The starting design is a 65-residue helical minibinder, modelled against a helical surface of an RGS domain-containing protein from Rhabditida.

Target sequence: MPDTVGVEYPRAASWASGSCAAVLKDEKGCQLFRCFLYEALAEENLSFVEAVDKLKKMKNTDEKKTYAKEIVQLYSPYINLSSGAMKSLKDAVESENVDSEGFAAAVKEVKRLLENDQFPRFRRSEIYLNYLEELLPRAYAERWATSFEALLGNHVSSCTAIIRYENQAGSY

Starting binder sequence: MKIILSEQEIKDDLAVLKLLFERLRSKGYSNEEAFEILKEKYPFAFALLKQYMSEEEIFEIFKSN

Predicted complex (target, then binder):
């Protein structure tokens, strides 16, 4: 479905009161949040969660074990985990079966950081607010234009009325 | 003229404008200055919300914690 401003703005506006999980499921929302995390030097947190999700979907035991070691090696210097969660990660990659609880504690801690710390900061960030400001005047102009069409009953030159009204909205 | 919004759409629009208000406050504008700036910048958004509540009610929502 093509995204007009009449669809895009309500979706983006819903993130102001919505959950981190809902934003991460939206392609544009995830893109913006990742950009925020990159500028905040915290993108590794989201990348770690995504890497563990990929690990959980792997079927080959040897490939899974190799990838699990790579995850721990790459991310452990950078992600902020409790000592217990870090130990569980390191112990898990040394076990025979990587599909263990060893990653669950780390993922839970990192998700909590994303949800309770980083996402509220994203909602107050210039990245999100500038995106909203880009959409907001045109979304409201479209809402008013739709009301003009409903009022006029598809009779006369509703396009002409909409054009004159939108010139004012675009300026303010 | 009347534009129909759901309760959720009104809530989301207020939340958006409140965030923009708070950004202006963080830049040093007073509550009154920040509110006037938003009204001048987004007149159609305020016109729409004023179909559902008074301007004073909107201001109180923005000032609340």
């Amino acid at each position: 479905m093509p995204d007009t401003v009449g669809v895009e703005y309500p979706r983006a506006a819903s993130w102001a009161s919505g959950s981190c999980a809902a934003v991460l499921k939206d392609e544009k929302g995830c893109q913006l949040f990742r950009c925020f995390l990159y500028e905040a030097l915290a993108e590794e947190n989201l990348s770690f969660v995504e890497a563990v999700d990929k690990l959980k979907k792997m079927k080959n035991t040897d490939e899974k074990k190799t990838y699990a070691k790579e995850i721990v090696q790459l991310y452990s210097p950078y992600i902020n985990l409790s000592s217990g969660a870090m130990k569980s990660l390191k112990d898990a990659v040394e076990s025979e079966n990587v599909d263990s609880e060893g990653f669950a504690a780390a993922v839970k801690e990192v998700k909590r950081l994303l949800e309770n710390d980083q996402f509220p900061r994203f909602r107050r960030s210039e990245i999100y607010l500038n995106y909203l400001e880009e959409l907001l005047p045109r979304a409201y102009a479209e809402r008013w234009a739709t009301s003009f069409e409903a009022l006029l009953g598809n009779h006369v030159s509703s396009c002409t009325a909409i054009i004159r009204y939108e010139n004012q909205a675009g300026s303010y | 003229m009347k534009i129909i919004l759901s309760e959720q759409e009104i809530k989301d629009d207020l939340a958006v404008l409140k965030l923009l208000f708070e950004r202006l406050r963080s830049k040093g504008y007073s509550n009154e200055e920040a509110f006037e700036i938003l009204k001048e910048k987004y007149p159609f958004a305020f016109a729409l919300l004023k179909q559902y509540m008074s301007e004073e009610e909107i201001f109180e929502i923005f000032k609340s914690n």

The binder's first helix lies across target Ala13, Ala16, Leu129 and Leu132, with charged side chains reaching target Glu126, Glu133 and Arg143. Its third helix rests on target Tyr140 and Trp144, and its N-terminal loop lies near target Ser147. Nothing here is measured in a laboratory: all structures and effects come from computational prediction. Each trial makes a mutation in the binder and is compared with the parent sequence, the best design up to that point.

Trial 1, Arg23Phe, replaces a first-helix arginine that forms salt bridges with target Glu126 and Glu133, hydrogen bonds to Asn130 and packs on Leu129. The mutation is predicted to be harmless but brings no gain, and the parent is kept. Phenylalanine loses the polar bonds and lies against target Glu126 and Leu129. Its packing may offset the loss, or these bonds may contribute little.

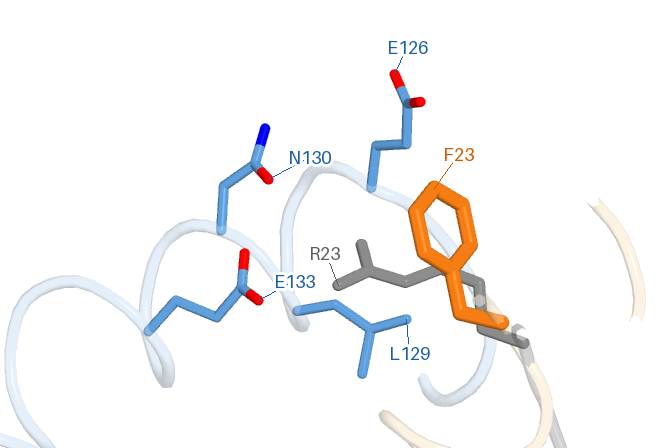
Arg23Phe is shown with the old side chain in gray, the new one in orange, and target Glu126, Leu129, Asn130 and Glu133 in blue. In every panel, a dashed line is a polar contact in that particular model; only those that persist from model to model count as bonds in the text.

Trial 2, Gln51Leu, alters a third-helix residue that only grazes target Trp144. The modelled interface improves, and this variant becomes the parent sequence. Leucine makes no lasting target contact itself, but the binder's N-terminal loop changes: Leu5 now meets target Arg143, while Ile3 leaves that residue and Met1 leaves target Phe148. The benefit is probably indirect, perhaps arising from how the binder packs against itself.

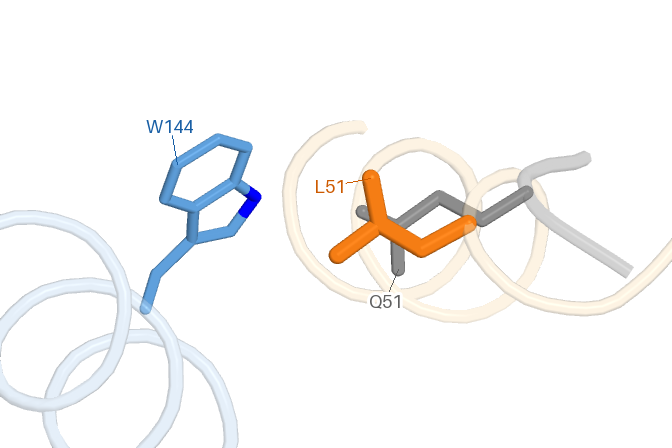
Gln51Leu is shown beside target Trp144.

Trial 3 tests Leu5Phe in the N-terminal loop, where the leucine packs against target Arg143. Predicted binding is weaker, so Leu5 stays. The variant cannot be placed reliably on the target, leaving its contacts unknown. A rigid aromatic ring may fit less well than leucine in the space beside the arginine.

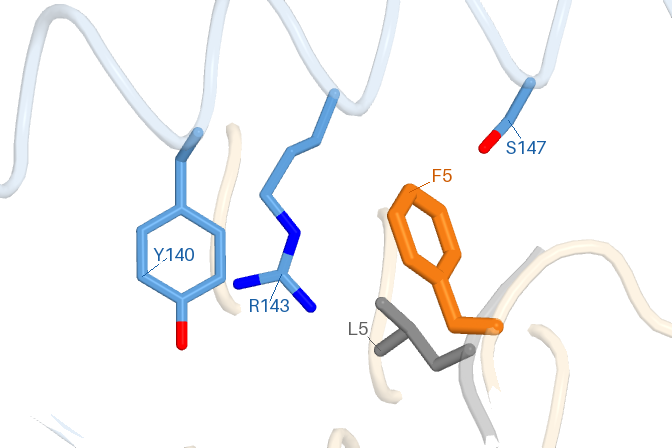
Leu5Phe is shown with target Tyr140, Arg143 and Ser147.

In trial 4, Leu19Tyr changes a first-helix residue lying against target Ala16 and Leu129. The mutation is computed to be strongly unfavorable and is discarded. No dependable binding arrangement emerges. Tyrosine is longer than leucine and ends in a polar hydroxyl, so it plausibly overfills this nonpolar site.

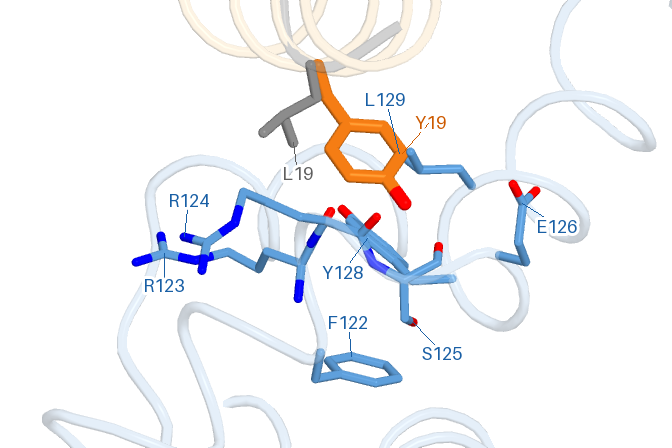
Leu19Tyr is overlaid on the parent's pose, with target residues including Phe122, Arg123, Tyr128 and Leu129.

Trial 5, Lys41Leu, removes a second-helix lysine that forms a salt bridge with target Glu133. Predicted binding is essentially unchanged, and the lysine is retained. Leucine has no persistent contact with the target, while binder Glu9 gains a salt bridge to target Arg143. That pairing may compensate, or the lysine may matter little because binder Arg23 and Tyr42 also engage Glu133.

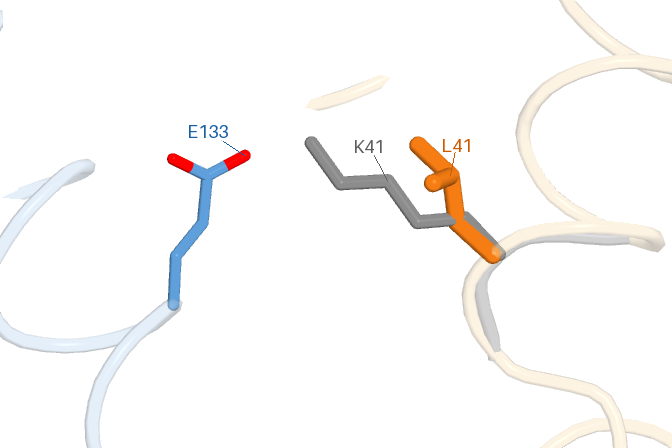
Lys41Leu is shown beside target Glu133.

Trial 6 introduces Asp12Ser in the first helix, where the aspartate packs on target Ala13 and Ser14 and hydrogen bonds to Ser17. The modelled interface deteriorates, and the mutation is not kept. The variant's position on the target is uncertain. Serine can form hydrogen bonds, but it is shorter and uncharged and may fail to reach Ser17.

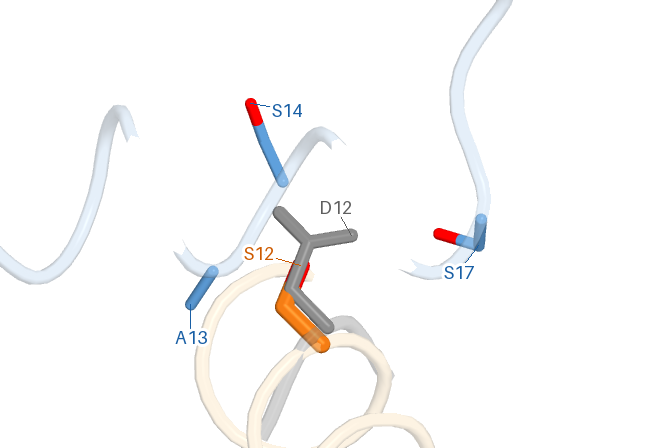
Asp12Ser is shown with target Ala13, Ser14 and Ser17.

Trial 7, Asp13Tyr, moves one residue along the helix. This aspartate hydrogen bonds to target Tyr9 and Tyr140, packs against Tyr140 and forms a salt bridge with Arg143. The change is predicted to be very harmful and is rejected. The model finds no convincing placement, probably because tyrosine adds bulk and removes the carboxylate on which these polar partners converge.

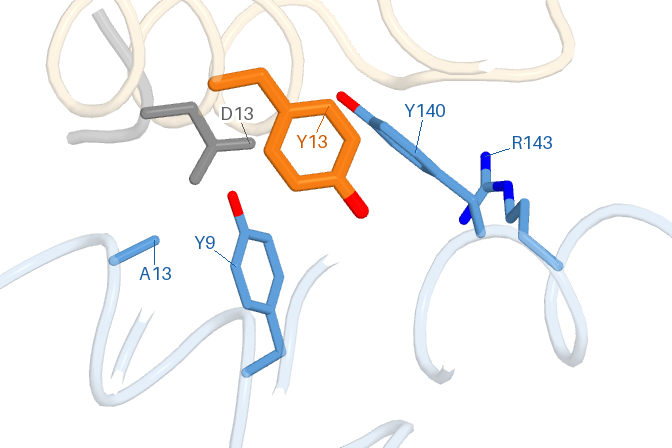
Asp13Tyr is shown with target Tyr9, Ala13, Tyr140 and Arg143.

Trial 8 tries Asp13Trp at the same site between target Tyr9, Tyr140 and Arg143. Predicted binding is much weaker, and the parent stands. Again no reliable complex is obtained. An indole could in principle stack on tyrosine or arginine, but it is large and cannot accept hydrogen bonds as a carboxylate does, which this site appears to require.

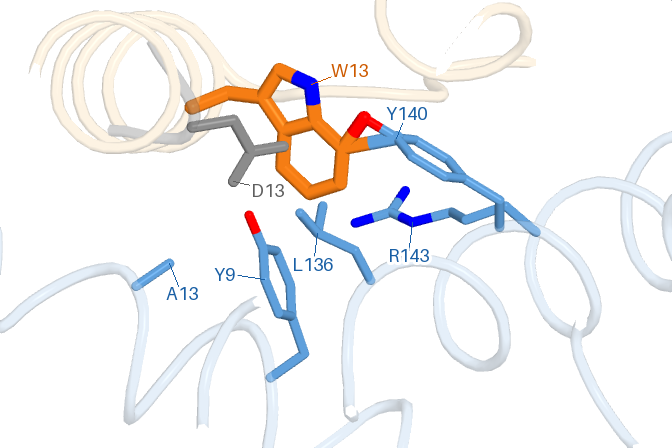
Asp13Trp is shown with target Tyr9, Ala13, Leu136, Tyr140 and Arg143.

Trial 9, Tyr42Val, concerns the loop between the binder's second and third helices. The tyrosine hydrogen bonds to target Glu133 and rests on Leu136 and Pro137. The mutation is computed to be unfavorable, so tyrosine remains. The variant's docking is unresolved, but valine has neither the reach nor the hydroxyl of tyrosine and likely loses both kinds of interaction.

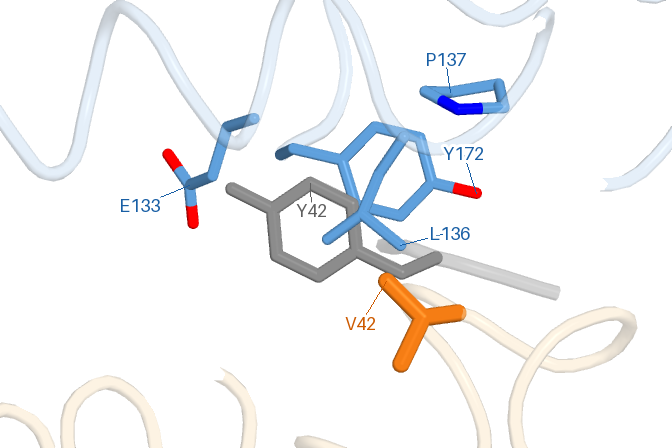
Tyr42Val is shown with target Glu133, Leu136, Pro137 and Tyr172.

In trial 10, Tyr42Leu puts a larger aliphatic side chain in place of the same ring next to target Glu133, Leu136 and Pro137. The modelled interface deteriorates sharply, and the variant is dropped. It yields no trustworthy contacts to explain why it fares worse than valine. Together, the two variants suggest that nonpolar character alone is insufficient here.

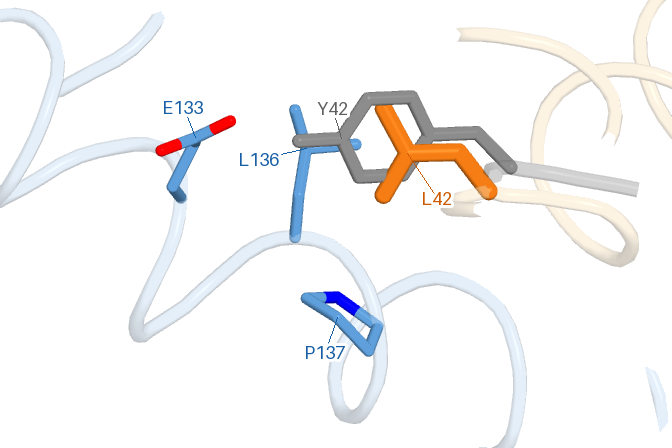
Tyr42Leu is shown with target Glu133, Leu136 and Pro137.

Trial 11, Asp13Lys, reverses the charge of the residue bonded to target Tyr9, Tyr140 and Arg143. This is computed to be highly unfavorable, and Asp13 is retained. The complex is too uncertain to interpret, although lysine would be expected to repel Arg143. Since the neutral aromatics also fare badly, the common cause is more likely the loss of a compact, negatively charged hydrogen-bond acceptor.

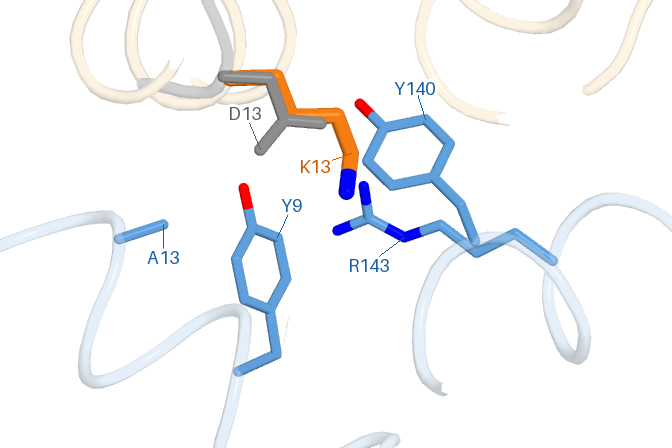
Asp13Lys is overlaid on the parent's pose, with target Tyr9, Ala13, Tyr140 and Arg143.

Trial 12 makes Tyr42Lys, replacing the ring that covers target Leu136 and Pro137 and the hydroxyl that bonds to Glu133. Predicted binding is far weaker, and the parent is unchanged. No well-defined pose results. Lysine could in principle pair with the glutamate, but like valine and leucine it lacks the flat ring and precisely held hydroxyl that seem to suit this patch.

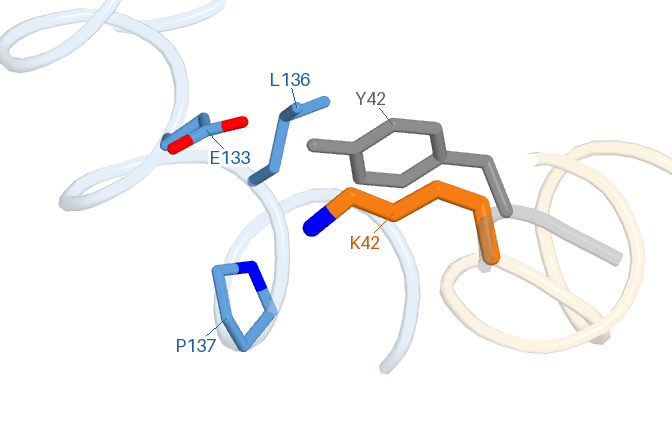
Tyr42Lys is shown with target Glu133, Leu136 and Pro137.

Trial 13, Asp12Tyr, returns to the aspartate that touches target Ala13 and Ser14 and bonds to Ser17. The mutation is predicted to be harmful and is set aside. The binder's placement is again doubtful. A large ring may be hard to accommodate so close to the target helix, and its hydroxyl would probably overshoot Ser17.

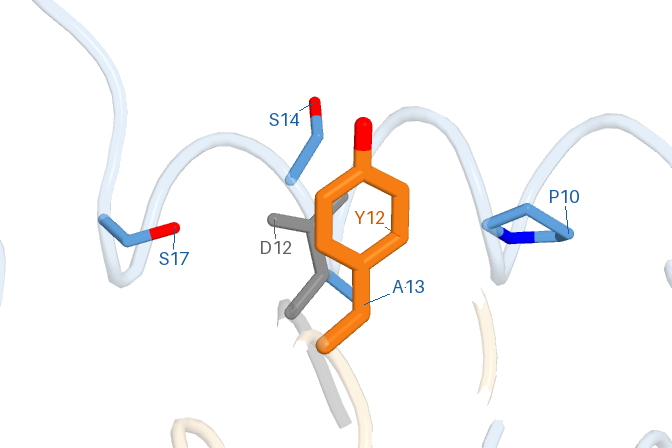
Asp12Tyr is shown with target Pro10, Ala13, Ser14 and Ser17.

Trial 14 tests Asp12Gln, a neutral amide in place of the carboxylate facing target Ala13, Ser14 and Ser17. The modelled interface deteriorates, so aspartate stays. The binder shifts on the target, glutamine touches only Ser14, and binder Ala15 loses contact with target Ala16. With both shorter and longer replacements disfavored, aspartate's length and charge appear well matched to the Ser17 hydrogen bond.

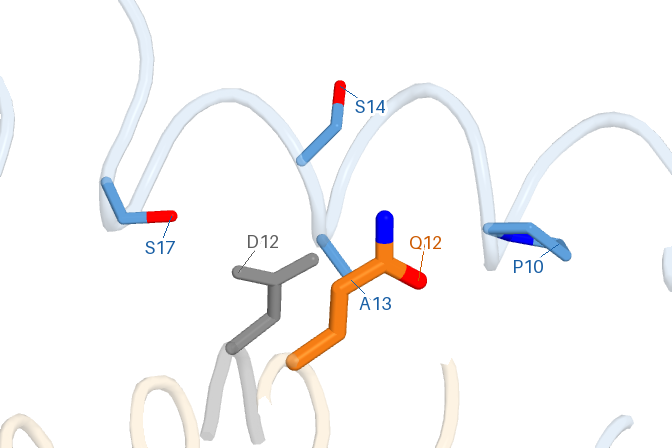
Asp12Gln is shown with target Pro10, Ala13, Ser14 and Ser17.

Trial 15, Glu9Asp, shortens a first-helix side chain that makes only marginal contact with target Arg143. The mutation is predicted to be helpful and joins Gln51Leu in the parent sequence. Aspartate likewise just brushes Arg143, and binder Ala15 no longer packs on target Ala16. These contacts do not explain the gain.

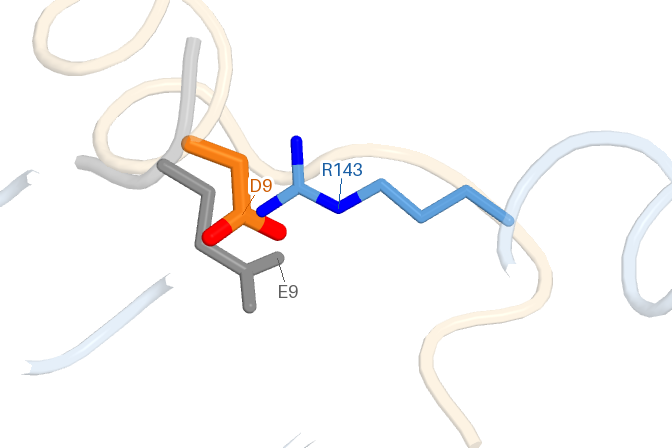
Glu9Asp is shown beside target Arg143.

Trial 16 applies Asp12Ser to the updated parent, in which the aspartate still packs on target Ala13 and Ser14 and bonds to Ser17. Predicted binding is much weaker, and the mutation is rejected. Serine retains only the Ala13 contact, while binder Met1 picks up target Leu151. The missing Ser17 bond supports the earlier inference that serine is too short, and the distant new contact does not make up for it.

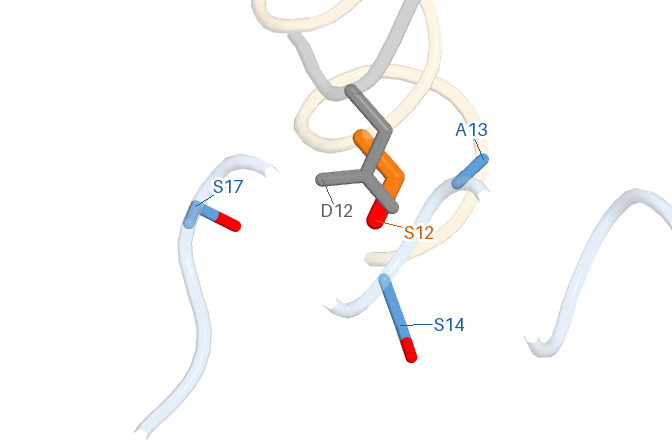
Asp12Ser is shown with target Ala13, Ser14 and Ser17.

Trial 17, Phe44Glu, replaces a third-helix ring that packs against target Tyr140 and Trp144. The modelled interface improves greatly, and the mutation is carried forward. Glutamate gives up the Tyr140 contact but still packs on Trp144, with a backbone hydrogen bond to it like the one seen in the starting design. The contacts do not account for so large a gain. One possibility is that a slimmer, polar side chain lets the helix settle more comfortably beside the tryptophan.

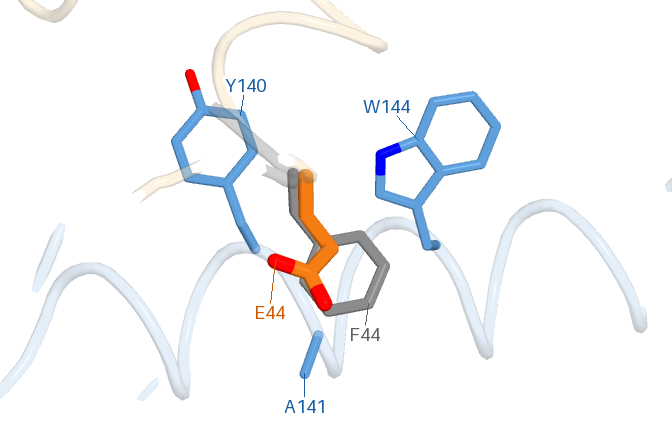
Phe44Glu is shown with target Tyr140, Ala141 and Trp144.

The best design overall is Glu9Asp+Phe44Glu+Gln51Leu. Its predicted binding is far stronger than that of the starting design, and its interface is modelled with confidence.

Final binder sequence: MKIILSEQDIKDDLAVLKLLFERLRSKGYSNEEAFEILKEKYPEAFALLKLYMSEEEIFEIFKSN

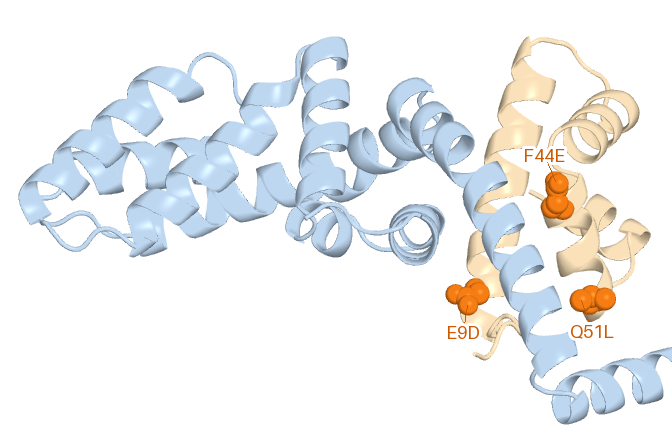
The final complex is shown with the target in pale blue, the binder in pale orange and the side chains of Glu9Asp+Phe44Glu+Gln51Leu as orange spheres.

The predictions favor a binder with short acidic side chains on its first helix: Asp13 to engage target Tyr9, Tyr140 and Arg143, and Asp12 to reach target Ser17. They also favor binder Tyr42, whose ring covers target Leu136 and Pro137 while its hydroxyl bonds to Glu133. Leucine is preferred over a larger aromatic at binder position 19, against target Ala16 and Leu129, and at position 5, against target Arg143. Binder Val16, Leu20, Ala45, Ala47 and Leu48 supply further nonpolar packing, although no trial tests them.

Around target Arg143 and Trp144, the computed preferences are for binder Asp9, Glu44 and Leu51, none of which adds an evident side-chain bond. The salt bridges of binder Arg23 and Lys41 appear dispensable when removed one at a time. The changes the predictions advise against are bulky aromatics at binder positions 5, 12, 13 and 19, loss of the carboxylate at 12 or 13, and an aliphatic or basic side chain in place of Tyr42.